Engineer: Which surface does this nanobody cover on its target, an XRE family transcriptional regulator from the PVC group?

The target is MITVKRKVQFTREAHGRRRVAPATTEPKPVEPGRVPRISRLMAVAIRLERMLQTREVSDIHELARLGHVTQPRMSQILALTLLAPDIQEELLFLPRVTAGKSAIHEKMLRPISAEIDWARQREMWRKAVAGR

The starting binder is QLQLQESGPGLVKPSETLSLTCTVSGGSIISSDYKWGWIRQPPGKGLEWIGHIYYSGGAVYNPSLENRVTISVDTSKNQFSLKLSSVTAADTAVYYCARLETGNSRVDHRGQGTLVTVSS

Backbone model:
Amino acid sequence: MITVKRKVQFTREAHGRRRVAPATTEPKPVEPGRVPRISRLMAVAIRLERMLQTREVSDIHELARLGHVTQPRMSQILALTLLAPDIQEELLFLPRVTAGKSAIHEKMLRPISAEIDWARQREMWRKAVAGR
Amino acid sequence: QLQLQESGPGLVKPSETLSLTCTVSGGSIISSDYKWGWIRQPPGKGLEWIGHIYYSGGAVYNPSLENRVTISVDTSKNQFSLKLSSVTAADTAVYYCARLETGNSRVDHRGQGTLVTVSS
Repeated sequence: MITVKRKVQFTREAHGRRRVAPATTEPKPVEPGRVPRISRLMAVAIRLERMLQTREVSDIHELARLGHVTQPRMSQILALTLLAPDIQEELLFLPRVTAGKSAIHEKMLRPISAEIDWARQREMWRKAVAGR
Repeated sequence: QLQLQESGPGLVKPSETLSLTCTVSGGSIISSDYKWGWIRQPPGKGLEWIGHIYYSGGAVYNPSLENRVTISVDTSKNQFSLKLSSVTAADTAVYYCARLETGNSRVDHRGQGTLVTVSS
């Protein structure tokens, strides 16, 4: 069976002129399912932190309003950026979920993100993942 | 050259509010490269994040403390502060302020720490 991979890319740059990148049709990998919720949440957290850093938004209250969540919920999301970079990368690239819920969920990460020492975070992360 | 110095009362009564200020010298609190945090170490335990704040005023808190903690920033004084309400003996700890790198959250600089004891 041939897996069709579809890639759509639009690039708007280069000296202020619009550039049209060709759309290509490639065989799609055999990875049916959806991106895990925690992977999407991790990506959102990274983007939201950048918005605060660059003053794209004025404060966390504005950010919470734009995201249609409470401020405490926004703080929980942003706390994911306290994870060591290698853990954040692992979360971003978790395998897609084909049935049910992902084995990795946000509550597992909360005690890990509260740990300041990245070596201890990595130990806690490996233990949590190994228990699956 | 960058220095972070905690200040505030070393003794707080149970049920009252713990209040600390961190004064930043040798550098500006206004920076897109850094965020400003509070950390604590209870006696005989490891270090624990309390939260951090961006110079724009957005704060991120440890969810276990969120309902009791407020972090604020005063860019005109080059300071940021911590308030932790309804304290108990479990909140006795050495409290540190810190500068963290944005994106990776690495602690770049840390204050010397100040012991806060919660006791009647």

Analyst: A mostly helical face, with polar Glu49, Gln53 and Arg55 beside hydrophobic Leu52, Leu78, Leu82 and Ile116. Every structure and binding outcome here comes from a model, not a measurement.

Engineer: Each step mutates the best design so far. What do p.Ser32Tyr, p.Tyr55His and p.Ser105Asp do to the binder?

Analyst: They bring a large predicted loss, with no reliable pose. Ser105 originally hydrogen-bonds to target Thr81's backbone and touches target Leu82, a setting that may disfavor aspartate, but the mutations aren't separated.

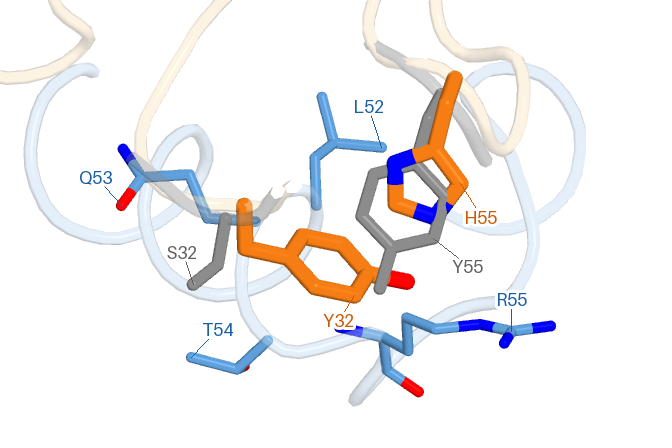
Mutations p.Ser32Tyr and p.Tyr55His overlaid on the earlier pose, with old side chains gray, new ones orange, and target residues including Gln53 and Arg55 blue. Dashes in these pictures mark polar contacts in a single prediction; a bond that most other predictions lack is treated as absent in the text.

Engineer: And p.Val60Leu, in CDR2?

Analyst: That design is less likely to bind, by the model. Valine rests against target Ser75, Leu78 and Ala79. Longer leucine may fit poorly, though its placement is uncertain.

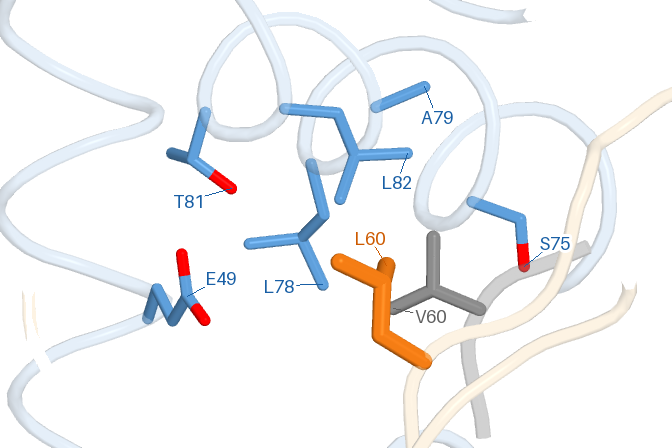
Mutation p.Val60Leu near target Ser75, Leu78 and Ala79.

Engineer: What about p.Tyr55Asp, p.Val60Ile and p.Arg106Glu?

Analyst: The prediction hardly moves, so the start stays. Isoleucine, beta-branched like valine, reaches target Glu49, Leu52 and Leu78, and Glu106 still touches target Trp118. New hydrogen bonds to target Arg55 and Gln71 may offset one lost at binder Ser105.

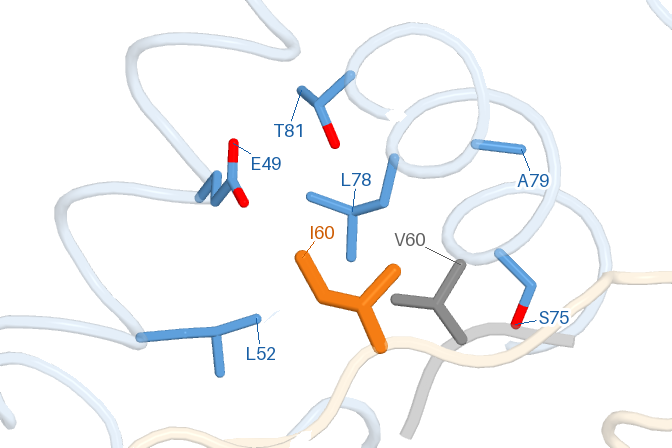
Mutation p.Val60Ile with target Glu49, Leu52 and Leu78.

Engineer: How does p.Thr102Val fare, in CDR3?

Analyst: It is a predicted gain, and carries forward. Both side chains lie against target Glu49 and Gln53, whose carbon stems may prefer a methyl to a hydroxyl. Binder Ser56 also gains a hydrogen bond to target Ser58's backbone.

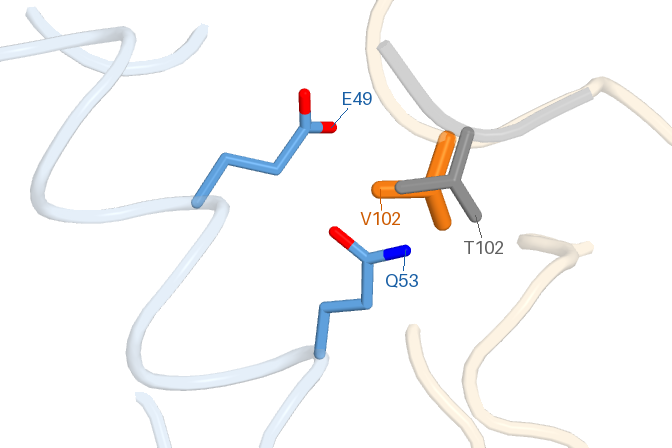
Mutation p.Thr102Val beside target Glu49 and Gln53.

Engineer: Then p.Ala59Thr, p.Val102Thr and p.Gly103Ala?

Analyst: The model finds binding much less likely and cannot settle on a pose. Besides undoing the valine, this alters Ala59 and Gly103, whose backbones hydrogen-bond to target Ser75 and Glu49, respectively. Extra bulk might disturb those close approaches.

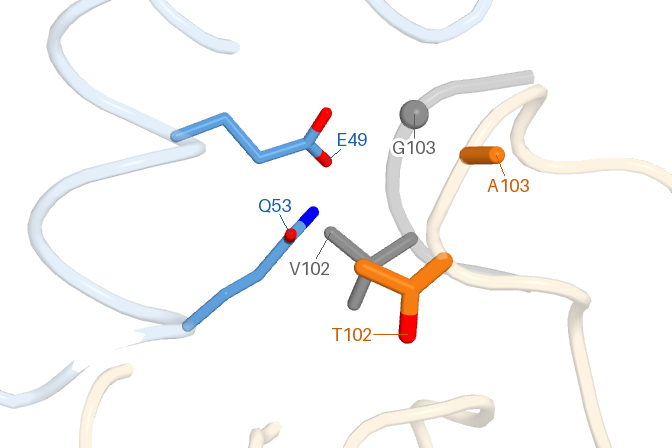
Mutations p.Val102Thr and p.Gly103Ala near target Glu49 and Gln53.

Engineer: What comes of p.Tyr55Trp, p.Leu100Tyr and p.Ser105Thr?

Analyst: A large predicted loss, without a dependable structure. All three enlarge side chains, one against target Arg55 and two by target Leu82, so crowding is plausible.

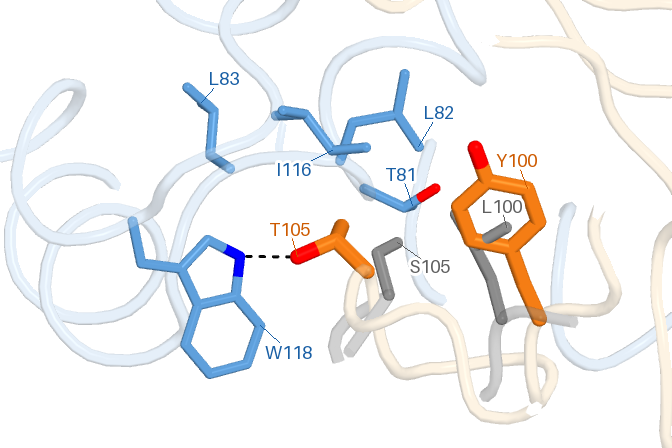
Mutations p.Ser105Thr and p.Leu100Tyr around target Thr81 and Leu82.

Engineer: And p.Ser32Phe, in CDR1?

Analyst: The prediction is essentially unchanged, so serine stays. The ring gives up a hydrogen bond to target Gln53's backbone but reaches target Arg55, while binder Asp33 gains a bond to that glutamine, perhaps an even trade.

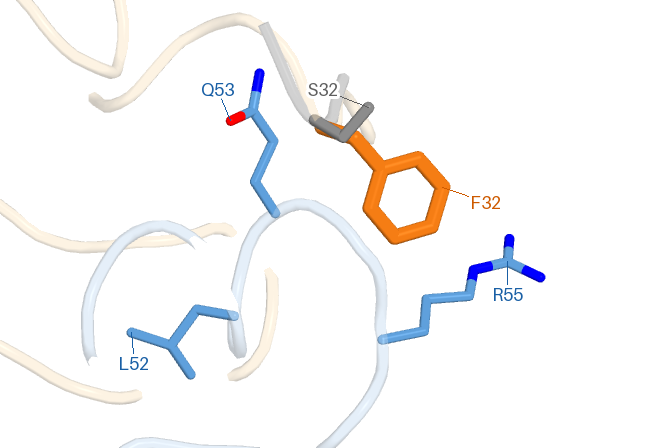
Mutation p.Ser32Phe beside target Gln53 and Arg55.

Engineer: What about p.Lys35His, p.Val102Tyr and p.Gly103Lys?

Analyst: Binding becomes far less likely, by the model, and no clear pose emerges. All three original residues contact target Glu49. Losing Lys35's salt bridge while adding bulk nearby probably disrupts that cluster.

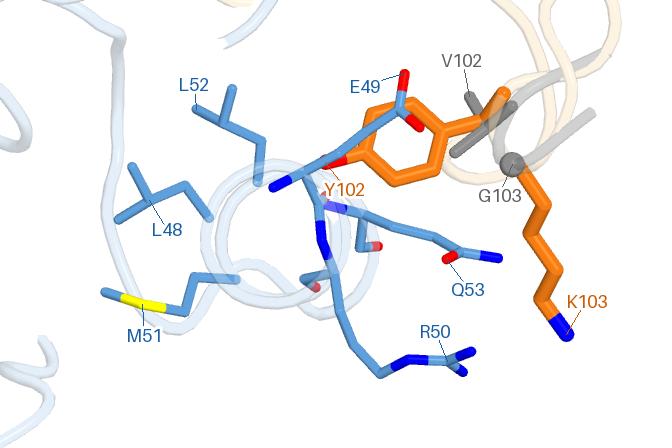
Mutations p.Val102Tyr and p.Gly103Lys overlaid on the earlier pose near target Glu49 and Gln53.

Engineer: How about p.Tyr54Arg, p.Tyr55Asp and p.Arg106Gly?

Analyst: This step gives a steep predicted loss, leaving the pose unresolved. Tyr54 ordinarily hydrogen-bonds to target Glu49 and covers target Leu52, while Arg106 leans on target Trp118. Asp55 is tolerated in an earlier combination, so suspicion falls on the other two.

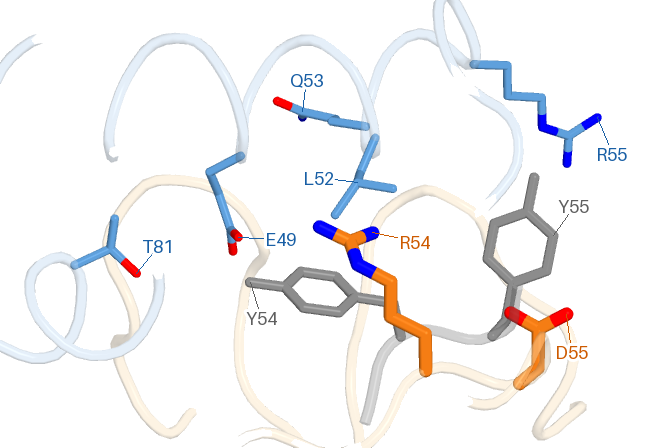
Mutations p.Tyr54Arg and p.Tyr55Asp with target Glu49, Leu52 and Arg55.

Engineer: And p.Gly58Val, p.Glu101Val and p.Asn104Thr?

Analyst: The design is more likely to bind, by the model, and all three stay. Where glycine only grazes the surface, Val58 nestles among target Leu52, Ile60, Leu63 and Met74. Val101 makes no lasting contact and Thr104 very little, so filling that hydrophobic patch is the likeliest explanation, though it isn't isolated.

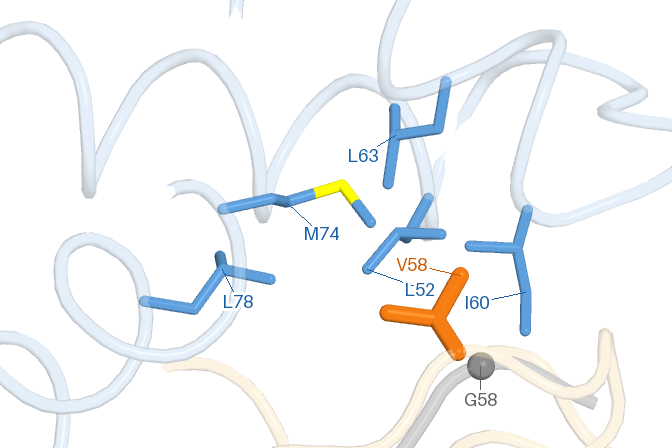
Mutation p.Gly58Val among target Leu52, Ile60, Leu63 and Met74.

Engineer: What do p.Val58Ala, p.Val101Glu and p.Val102Thr do?

Analyst: Together they cause a large predicted loss. Ala58 touches target Asp59 instead of the hydrophobic patch, Thr102 keeps target Gln53 but loses target Glu49, and position 101 remains disengaged. That suggests the valines at 58 and 102 matter.

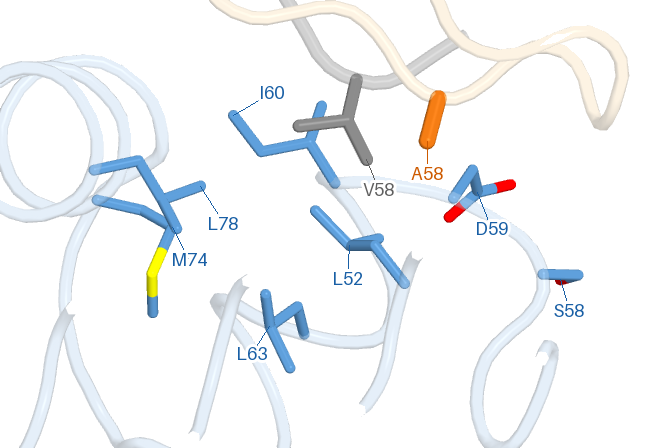
Mutation p.Val58Ala near target Leu52, Asp59 and Ile60.

Engineer: Then p.Ser31Asn, p.His52Ala and p.Tyr55Asp?

Analyst: A predicted gain, making this the best design so far. Tyr55 has no steady contact by now, whereas Asp55 forms a salt bridge with target Arg55. Asn31 brushes that arginine, and Ala52 gives up histidine's contact with target Leu82. Charge pairing may help, but earlier combinations containing Asp55 bring no gain, so context seems to matter.

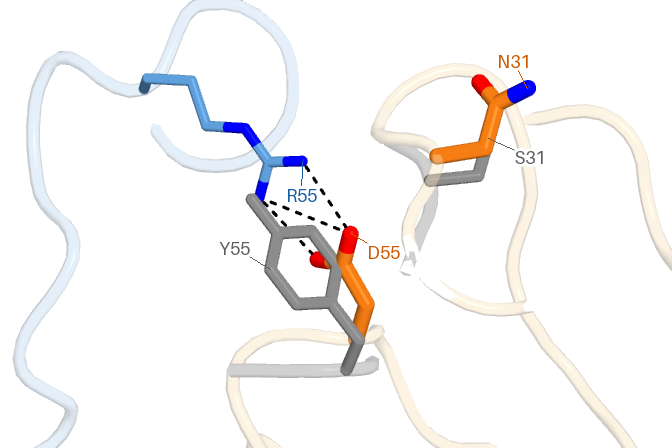
Mutations p.Tyr55Asp and p.Ser31Asn beside target Arg55.

Engineer: How do p.Tyr54Phe, p.Val58Ile and p.Val107Ala fare?

Analyst: By the model, that variant is much less likely to bind. Phe54 retains its packing but lacks the hydroxyl that bonds to target Glu49. Ile58 still meets target Leu52 and Ile60, and Ala107 loses a faint touch on target Ile116. The hydroxyl is a reasonable suspect.

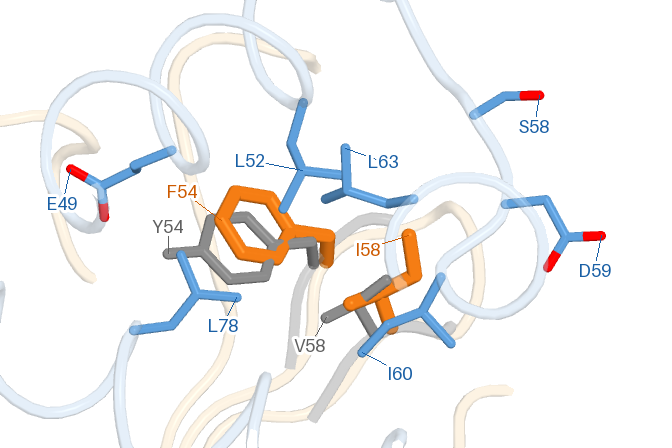
Mutations p.Val58Ile and p.Tyr54Phe with target Glu49, Leu52 and Ile60.

Engineer: What about p.Asp55Trp, p.Ser56Gln and p.Val102Gln?

Analyst: The result is a predicted loss. Gln56 adds a hydrogen bond to target Leu52's backbone, apparently too little to offset the lost salt bridge to target Arg55 and position 102's looser contact with target Glu49 and Gln53.

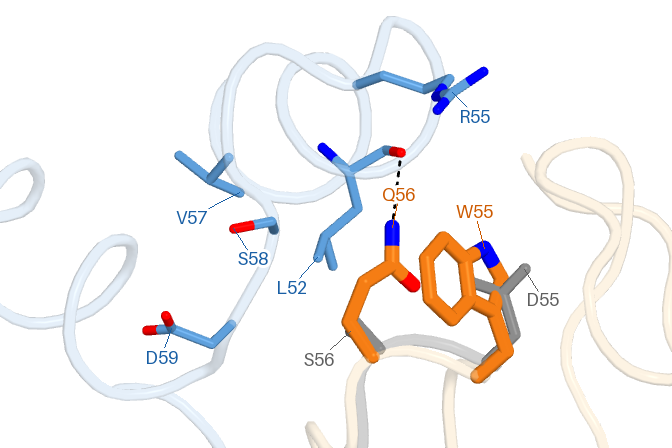
Mutations p.Ser56Gln and p.Asp55Trp near target Leu52, Arg55 and Ser58.

Engineer: And p.Val58Arg, p.Val102Thr and p.Thr104Asn?

Analyst: The predicted loss is large, with no trustworthy pose. Arginine puts a long, charged chain where valine meets target Leu52 and Ile60, a likely mismatch, though the two reversions may contribute.

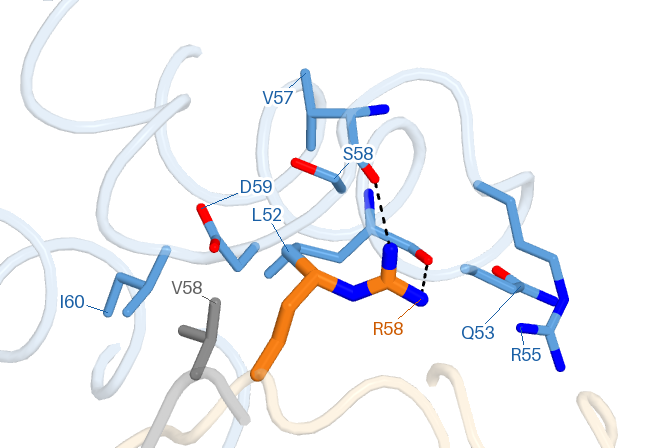
Mutation p.Val58Arg beside target Leu52 and Ile60.

Engineer: What does p.Ser32Asp do?

Analyst: It makes binding less likely, by the model. Asp32 gains a salt bridge to target Arg55, but binder residues 32 and 33 both lose hydrogen bonds to target Gln53. Another negative charge near binder Asp33 and Asp55 may unsettle that network.

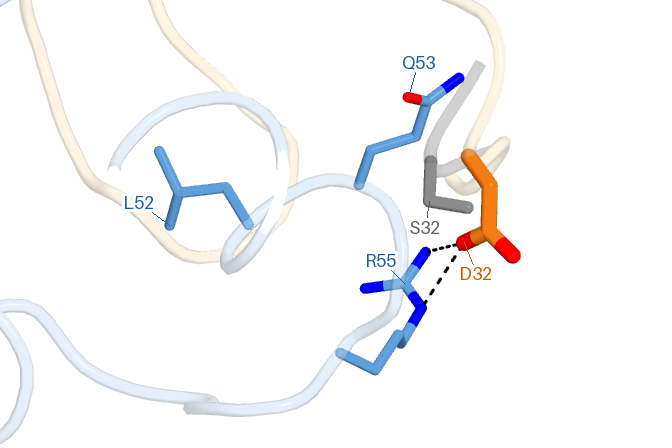
Mutation p.Ser32Asp with target Gln53 and Arg55.

Engineer: Which design comes out best overall?

Analyst: The one carrying p.Ser31Asn, p.His52Ala, p.Tyr55Asp, p.Gly58Val, p.Glu101Val, p.Thr102Val and p.Asn104Thr. The model is confident in its interface and finds it far more likely to bind than the start.

Its sequence is QLQLQESGPGLVKPSETLSLTCTVSGGSIINSDYKWGWIRQPPGKGLEWIGAIYDSGVAVYNPSLENRVTISVDTSKNQFSLKLSSVTAADTAVYYCARLVVGTSRVDHRGQGTLVTVSS

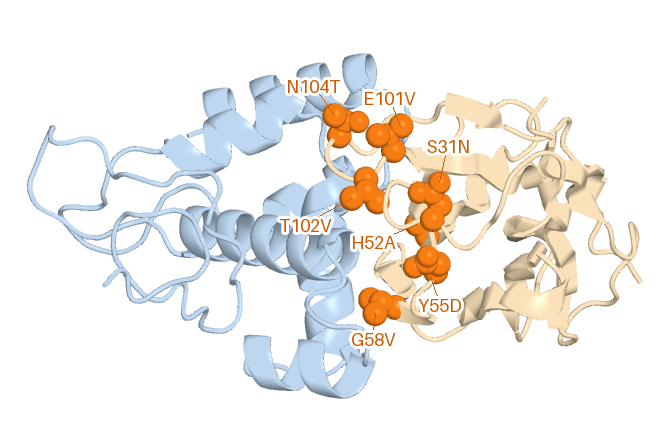
The whole final complex, with the target pale blue, the binder pale orange and side chains that differ from the start as orange spheres.

Engineer: So what does this target want from a binder?

Analyst: The predictions favor compact hydrophobic side chains at binder 58, against target Leu52 and Ile60, and at 102, against target Glu49 and Gln53; only Val102's gain is isolated. They favor surrounding target Glu49 with binder Lys35's charge, Tyr54's hydroxyl and Gly103's backbone, and pairing binder Asp55 with target Arg55. Binder Val60 and Ser105 are best retained, while framework Ile39, Leu47 and Trp49, never varied, cover target Ile116. The predictions discourage leucine at 60 and aspartate at 32 and, from combined mutations only, alanine or arginine at 58 and extra bulk at 102, 103 or 105.